Client: What surface of the target, a bacterial ferredoxin, does the binder cover?

Consultant: A patch of helices, strands and loops that mixes charged and hydrophobic side chains. Structures and outcomes here are computed, so every verdict on binding is a prediction from a modelled interface.

Client: The target sequence is: MAIDKVWRDDDINTCVACKICQSFAPRVFKVFDKMIVMPGVDYDKYENEIREAVESCPTGIIKIEHK

The starting antibody Fv is: VH: QVQLPESGPRLVKPSETLSLTCSVSGESISSDDYYWTWIRQHPGKGLEWIGNIYYSGNAYYSPSLKTRLTISIDTSKNQFYLRLNSATAADTAVYYCARDLEPDPRLPDPDSGLDVWGQGTTVTVSS VL: DIVMTQSPLSLPVTPGEPASISCRSSQSLRLRRGIYLLDWYLQKPGQSPQLLIYLHFSRASGVPDRFSGSGSGTYFTLKISRVEAEDVGVYYCMQSGRYPDTFGQGTKVEIK

Computed backbone of the complex, before any changes:
């Protein structure tokens, strides 16, 4: 369904900067020494790509919240 | 045509700060598609990635240089910068700036990679 | 850090003959569905490096089709089907799929 929020949950684990999430959705996720969720993005436009990134993140730190 | 000339002092004394500027011409540095990158090459050696910066100001650095290194960007001047504190002779190198194109996964044959490089500037660290 | 190991480090060639350079990573470089941020660069004598191959197999604009890239996982190859005199220089592989970005040590190609 519609995605309201996307964030990195640092309480769960540490980002390993593997760029897997960026490779699915580069307009949403940018990887530096850690992944950053880009602000001001219409997440609904990239719903499938975001879900794939969540499922594929090796440390499970990408969280989404629906409206 | 995009060009990335490097500039700055060519001689730096030990313990001082090595400071370089990359001036981007032919396009805006404010792009979702690019990382702006510094790379160096020691005399007679291979290429070493130093770090890069996105136009938002987010940067990442080689771990070996991280404690001494700052990369910054000024979008109003269309420039990005390298500052390396506490220079030593081991920092003597040719310094290149380059543009790193992030591939768009929605395209069937996306472009990618360090597709534009500056001409390089030699910095010598010596008393 | 991912170590990129090139072989050979020096490659004397005769014009008209094929050449092959390998690049091995210390860890898998796989991203989504067969995507690898693995590039090849050529630095001709006295020049800045130039992009030859990106995404492990795609040729950059203006690169002749005698250059080809292949590989997967941890092992990648650059091939030149018929070496020309203008192909001399140092070839570098580079990965940017894992922090920090790292280059191979370079392969010097020269006419024997």
């Amino acid at each position: 369904m519609a995605i309201d929020k996307v964030w990195r949950d640092d309480d769960i684990n540490t980002c390993v900067a593997c760029k897997i999430c960026q490779s699915f959705a580069p307009r949403v996720f940018k990887v530096f020494d850690k992944m950053i969720v880009m602000p001001g993005v219409d997440y609904d436009k990239y719903e499938n790509e975001i879900r794939e990134a969540v499922e594929s993140c090796p440390t499970g730190i990408i969280k989404i919240e629906h409206k | 045509q995009v060009q990335l000339p490097e500039s700055g002092p060519r001689l730096v004394k030990p313990s001082e700060t090595l400071s370089l500027t990359c001036s981007v011409s032919g396009e805006s540095i404010s792009s979702d598609d690019y990382y702006w990158t510094w790379i160096r090459q020691h005399p007679g050696k291979g290429l070493e990635w130093i770090g890069n910066i996105y136009y938002s100001g987010n940067a990442y650095y080689s771990p070996s240089l991280k404690t001494r290194l700052t990369i910054s960007i000024d979008t109003s001047k269309n420039q990005f910068y390298l500052r390396l504190n506490s220079a030593t002779a081991a920092d003597t190198a040719v310094y290149y700036c380059a543009r790193d194109l992030e591939p768009d996964p929605r395209l069937p044959d996306p472009d990618s990679g360090l597709d534009v490089w500056g001409q390089g500037t030699t910095v010598t660290v010596s008393s | 850090d991912i170590v990129m190991t090139q072989s050979p480090l020096s490659l004397p060639v005769t014009p008209g003959e094929p050449a092959s350079i390998s690049c091995r990573s210390s860890q898998s470089l796989r991203l989504r569905r067969g995507i690898y941020l693995l590039d090849w660069y050529l630095q001709k004598p006295g020049q800045s490096p130039q992009l030859l191959i990106y995404l492990h197999f795609s040729r950059a604009s203006g690169v002749p089709d005698r250059f080809s890239g292949s590989g997967s996982g941890t092992y990648f190859t650059l091939k030149i089907s018929r070496v020309e005199a203008e192909d001399v220089g140092v070839y570098y592989c580079m990965q940017s799929g894992r922090y920090p970005d790292t280059f191979g040590q370079g392969t010097k190609v020269e006419i024997k």

Consultant: Numbering is sequential along each chain. H: and L: mark the binder's heavy and light chains, and target residues have no prefix. The starting design is our first incumbent, the best so far, on which each variant is built.

Client: What does H:N58W do in CDR-H2?

Consultant: The starting design has no reliable pose, so its residues have no assignable contacts. The variant ranks about level and is set aside, although the tryptophan lies against F32 and I36.

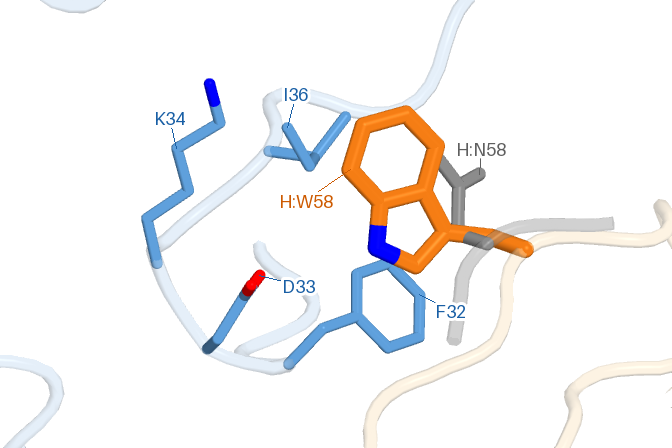
H:N58W near F32, D33, K34 and I36, with the old side chain gray, the new one orange and target residues blue. Throughout, dashed lines are the polar contacts of just the one model drawn; the description keeps to bonds found in a majority of the models.

Client: And H:D32S/H:Y60H, in CDR-H1 and CDR-H2?

Consultant: The score is essentially unchanged, and the pose remains uncertain. We keep the starting design.

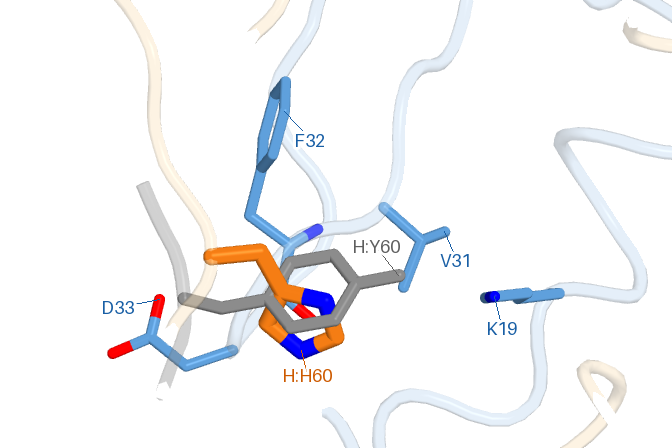
H:Y60H near K19, V31, F32 and D33.

Client: What about H:Y54R with L:L31S in CDR-L1?

Consultant: It underperforms in silico. An aromatic and an aliphatic side chain both turn polar, but without a trustworthy pose I cannot blame either.

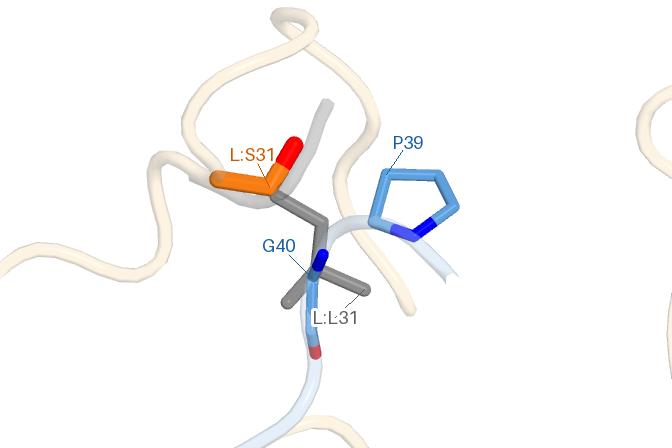
L:L31S near P39 and G40, with the old binder laid onto the new pose.

Client: Suppose both CDR-H2 tyrosines go, in H:Y54P/H:Y60S?

Consultant: That ranks lower. Losing aromatic surface may matter, though the placement is too uncertain to tell.

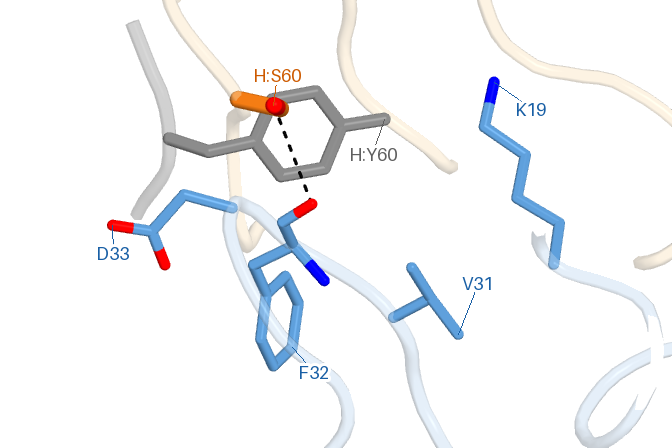
H:Y60S near K19, V31, F32 and D33.

Client: How does H:N58S fare alone?

Consultant: It is inferior by the score. Serine is smaller than asparagine, but no dependable contacts explain the drop.

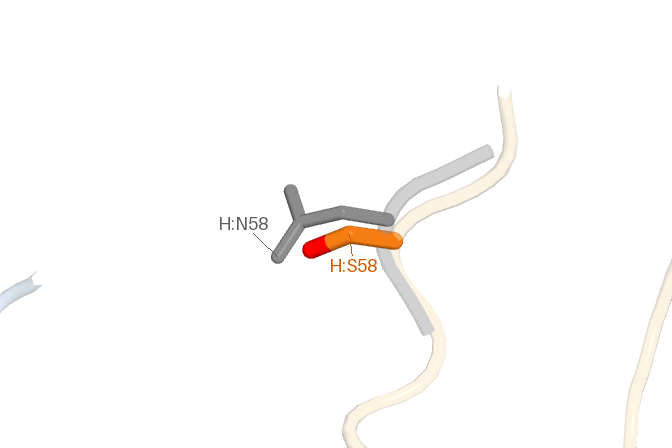
H:N58S, with the old binder laid onto the new pose and no target residue close enough to draw.

Client: And two valines, H:Y54V/H:A59V?

Consultant: They are predicted to impair binding. The pose is again unresolved, and the starting design remains the incumbent.

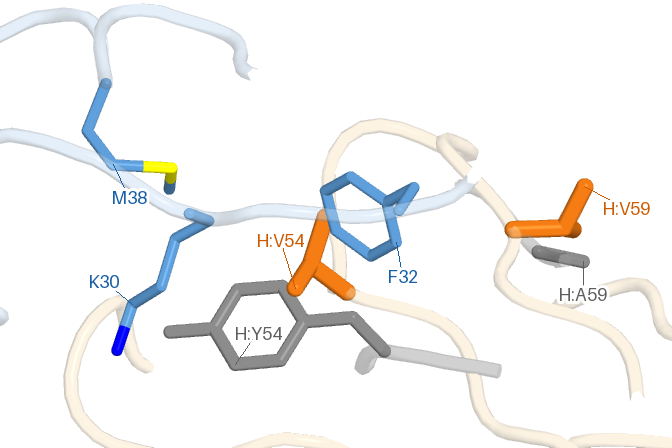
H:Y54V/H:A59V near K30, F32 and M38.

Client: What happens with H:D32E/L:G97F, in CDR-H1 and CDR-L3?

Consultant: It outperforms the starting design in silico and becomes the incumbent, now with a credible pose. H:E32 forms a salt bridge with R27. L:F97 rests on C18 and I20, and its backbone hydrogen-bonds to that of K19. Longer acidic reach and added hydrophobic surface could both help, but neither is tested alone.

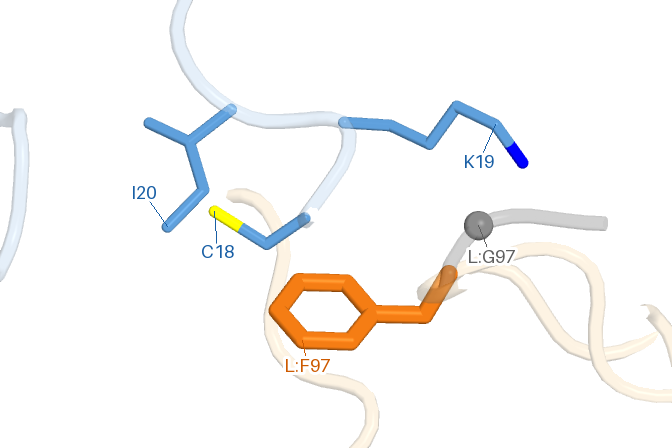
L:G97F near C18, K19 and I20.

Client: What does L:R32M change in CDR-L1?

Consultant: The arginine leans on F24. The variant ties with the incumbent and is not kept. Methionine touches S23 and F24, so the charge seems dispensable. L:Y99 gains A17, perhaps offset by H:Y60 leaving F32 and H:P105 leaving F24 and P26.

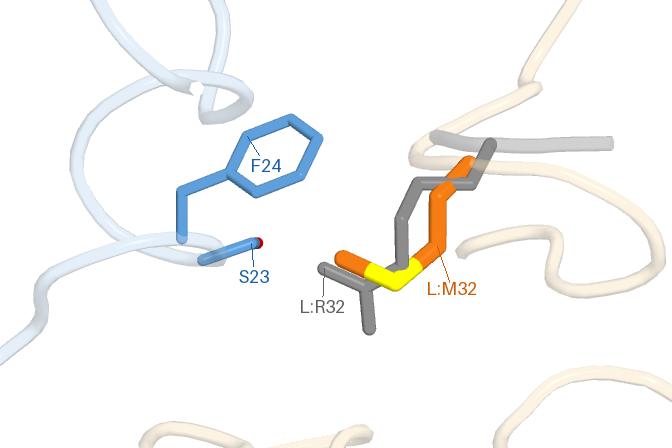
L:R32M near S23 and F24.

Client: And L:R98L in CDR-L3?

Consultant: This arginine touches V16 and hydrogen-bonds to its backbone. The score hardly moves, so the incumbent stays. Leucine settles against C18 and H:R106 meets Y46, apparently an even trade.

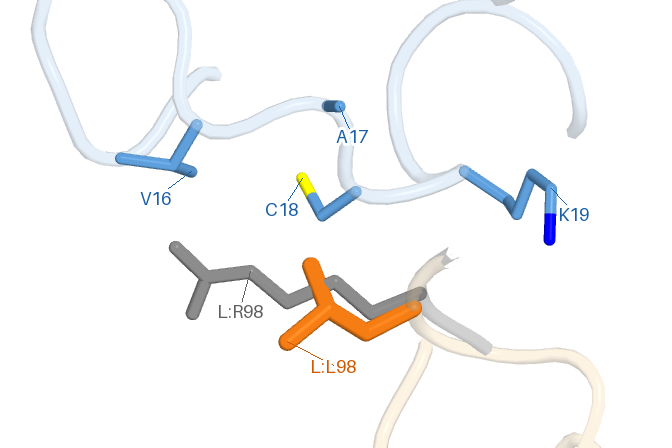
L:R98L near V16, A17, C18 and K19.

Client: What about a larger ring in CDR-H1, H:Y35W?

Consultant: The tyrosine hydrogen-bonds to Q22 and sits against F32. The replacement ranks lower. Tryptophan contacts K30, F32 and M38 but loses the Q22 bond, while H:Y54 shifts from K30 and F32 to M38, and H:N58 leaves F32. The bulkier ring probably displaces its neighbors.

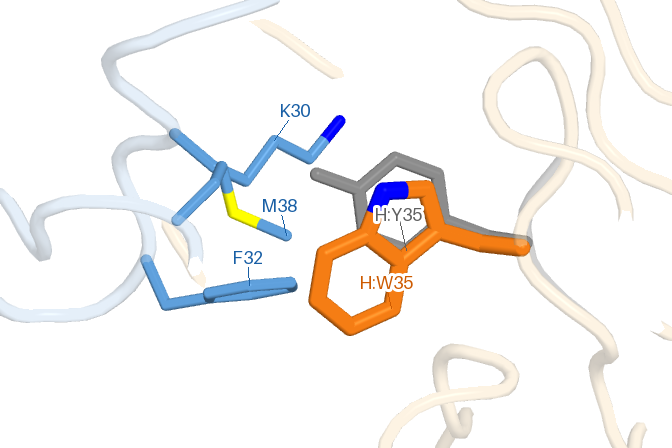
H:Y35W near K30, F32 and M38, with the old binder laid onto the new pose.

Client: How does H:Y54D/H:A59Y compare?

Consultant: H:Y54 lies across K30 and F32, while H:A59 only grazes F32. The pair is inferior by the score. Aspartate forms a salt bridge with K30, but neither it nor H:Y35 now covers F32, and H:Y59 remains peripheral. The new ion pair may not repay the lost aromatic packing.

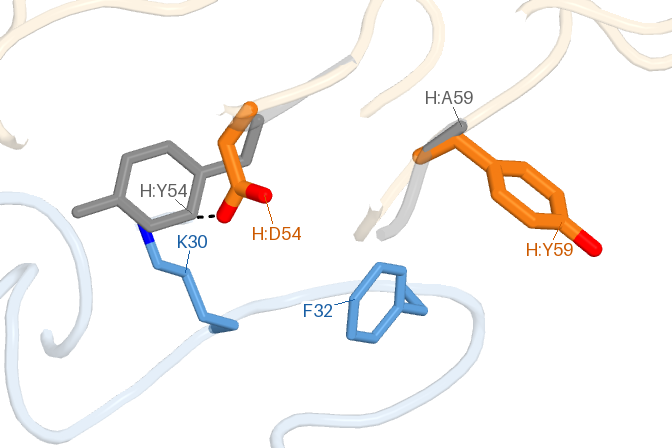
H:Y54D/H:A59Y near K30 and F32.

Client: And L:Y99N in CDR-L3?

Consultant: The tyrosine presses against K19, V31 and F32. Replacing it is predicted to improve binding greatly, and this becomes the incumbent. L:N99 hydrogen-bonds to K19 and to the backbones of V31 and F32, and makes a backbone-to-backbone bond with A17. Framework residue H:K66 also gains a salt bridge with D33. A compact amide, able to both donate and accept hydrogen bonds, seems to suit this exposed backbone better than a ring does.

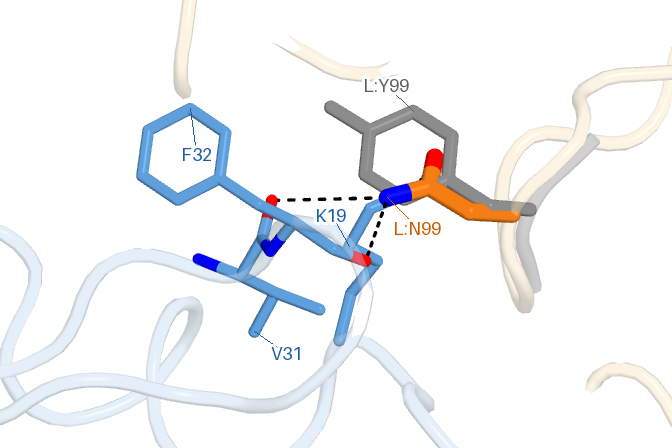
L:Y99N near K19, V31 and F32.

Client: What of H:R106T/L:R30K, in CDR-H3 and CDR-L1?

Consultant: Both arginines are marginal, H:R106 brushing Y46 and E49, and L:R30 brushing I20. The variant underperforms in silico. Threonine only skims E49, and lysine finds no stable partner. L:L31 also loses K19 and L:N99 its A17 bond, so the cost may be indirect.

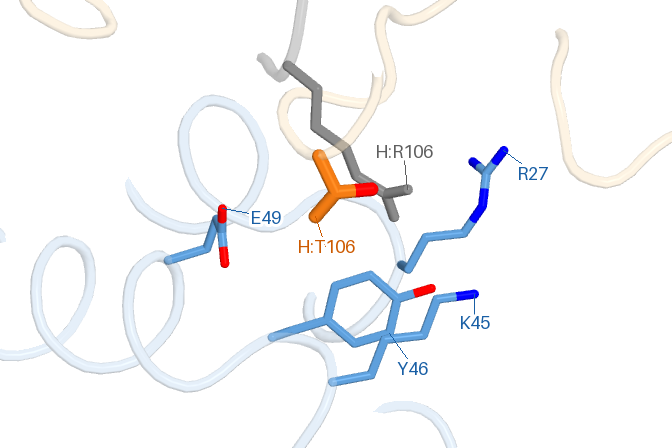
H:R106T near R27, K45, Y46 and E49.

Client: What do two aspartates do, H:Y35D/H:E102D?

Consultant: Both original residues touch and hydrogen-bond to Q22. H:Y35 also covers F32, while H:E102, in CDR-H3, touches P26 and pairs with K30. The variant is predicted to impair binding. Both aspartates form salt bridges with K30 and H:D102 keeps the Q22 bond, but their predecessors' packing is gone. H:E32 also loses its backbone bond with K30, and H:R106 nears the like-charged R27. Again, charge seems a poor substitute for packing.

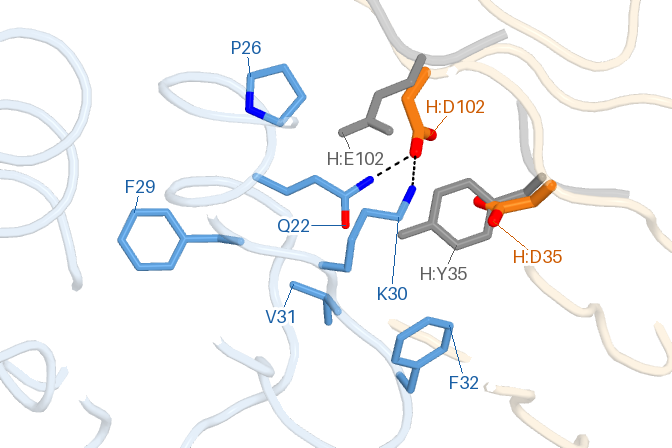
H:Y35D/H:E102D near Q22, P26, K30 and F32.

Client: And H:Y54R/H:N58Y?

Consultant: In the incumbent, H:Y54 spans K30, F32 and M38, and H:N58 touches F32. The pair ranks far lower. H:Y58 reaches F32, I36 and M38, but H:R54 puts positive charge beside K30. The salt bridges from H:E32 to R27 and from H:K66 to D33 vanish, as does the backbone bond from H:E32 to K30. Repulsion is a plausible cause, though the tyrosine may contribute.

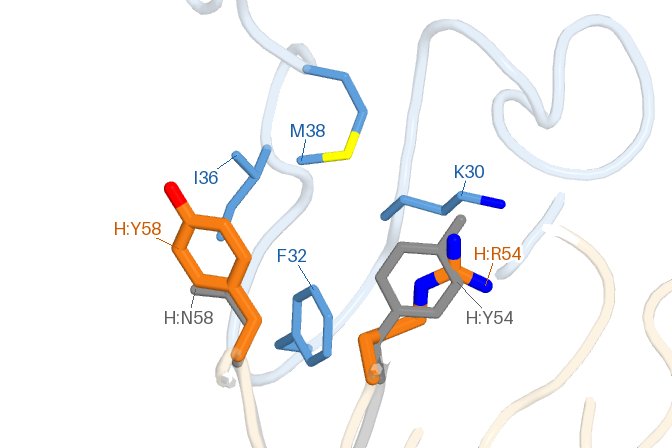
H:Y54R/H:N58Y near K30, F32, I36 and M38.

Client: What about H:E102I?

Consultant: The glutamate has its Q22 hydrogen bond, its K30 salt bridge and its contact with P26. The variant is superior by the score and becomes the incumbent. Isoleucine gives those up and nestles against Q22 and K30, while H:R106 gains a hydrogen bond to the K45 backbone and L:R32 meets S23. Covering the nonpolar stems of glutamine and lysine may be worth more than an ion pair, which costs desolvation.

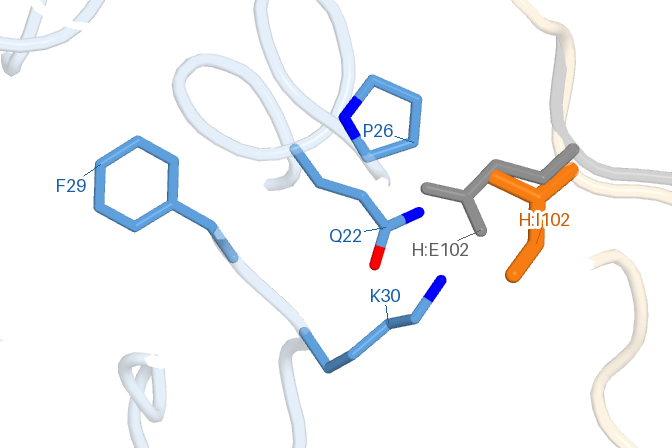
H:E102I near Q22, P26, F29 and K30.

Client: Which design is best overall?

Consultant: The one carrying H:D32E/H:E102I/L:G97F/L:Y99N, which is far superior to the start by the score and has a confidently predicted interface. Its sequence is: VH: QVQLPESGPRLVKPSETLSLTCSVSGESISSEDYYWTWIRQHPGKGLEWIGNIYYSGNAYYSPSLKTRLTISIDTSKNQFYLRLNSATAADTAVYYCARDLIPDPRLPDPDSGLDVWGQGTTVTVSS VL: DIVMTQSPLSLPVTPGEPASISCRSSQSLRLRRGIYLLDWYLQKPGQSPQLLIYLHFSRASGVPDRFSGSGSGTYFTLKISRVEAEDVGVYYCMQSFRNPDTFGQGTKVEIK

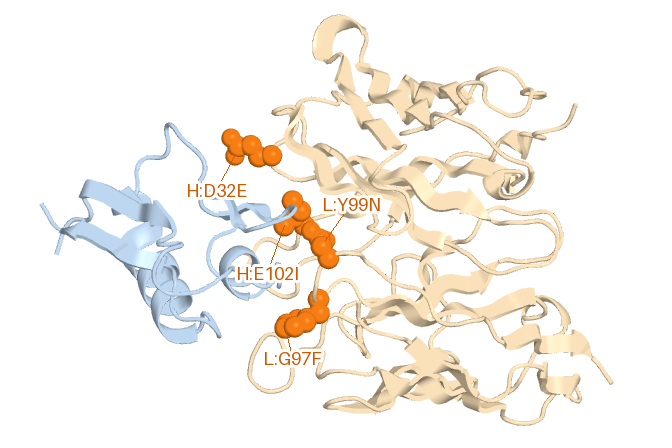
The whole final complex, with the target pale blue, the binder pale orange and side chains that differ from the start as orange spheres.

Client: So what does this target want from a binder?

Consultant: The predictions favor a CDR-L3 that hydrogen-bonds along V16 to K19, with a small amide at L:99 reaching the V31 and F32 backbone and a ring at L:97 over C18 and I20. They favor tyrosines at H:35 and H:54 around F32, and a branched hydrophobe at H:102 against Q22 and K30. Salt bridges complete the modelled interface: H:E32 and H:D33 with R27, L:D101 with K19, H:K66 with D33, and H:R106 with E49. L:32 and L:98 each tolerate a hydrophobic replacement.

They disfavor tryptophan at H:35, trading rings for acids to capture K30, and positive charge beside that lysine. The last two lessons, like the case for H:E32, L:F97 and H:Y54, rest on paired replacements and are less certain.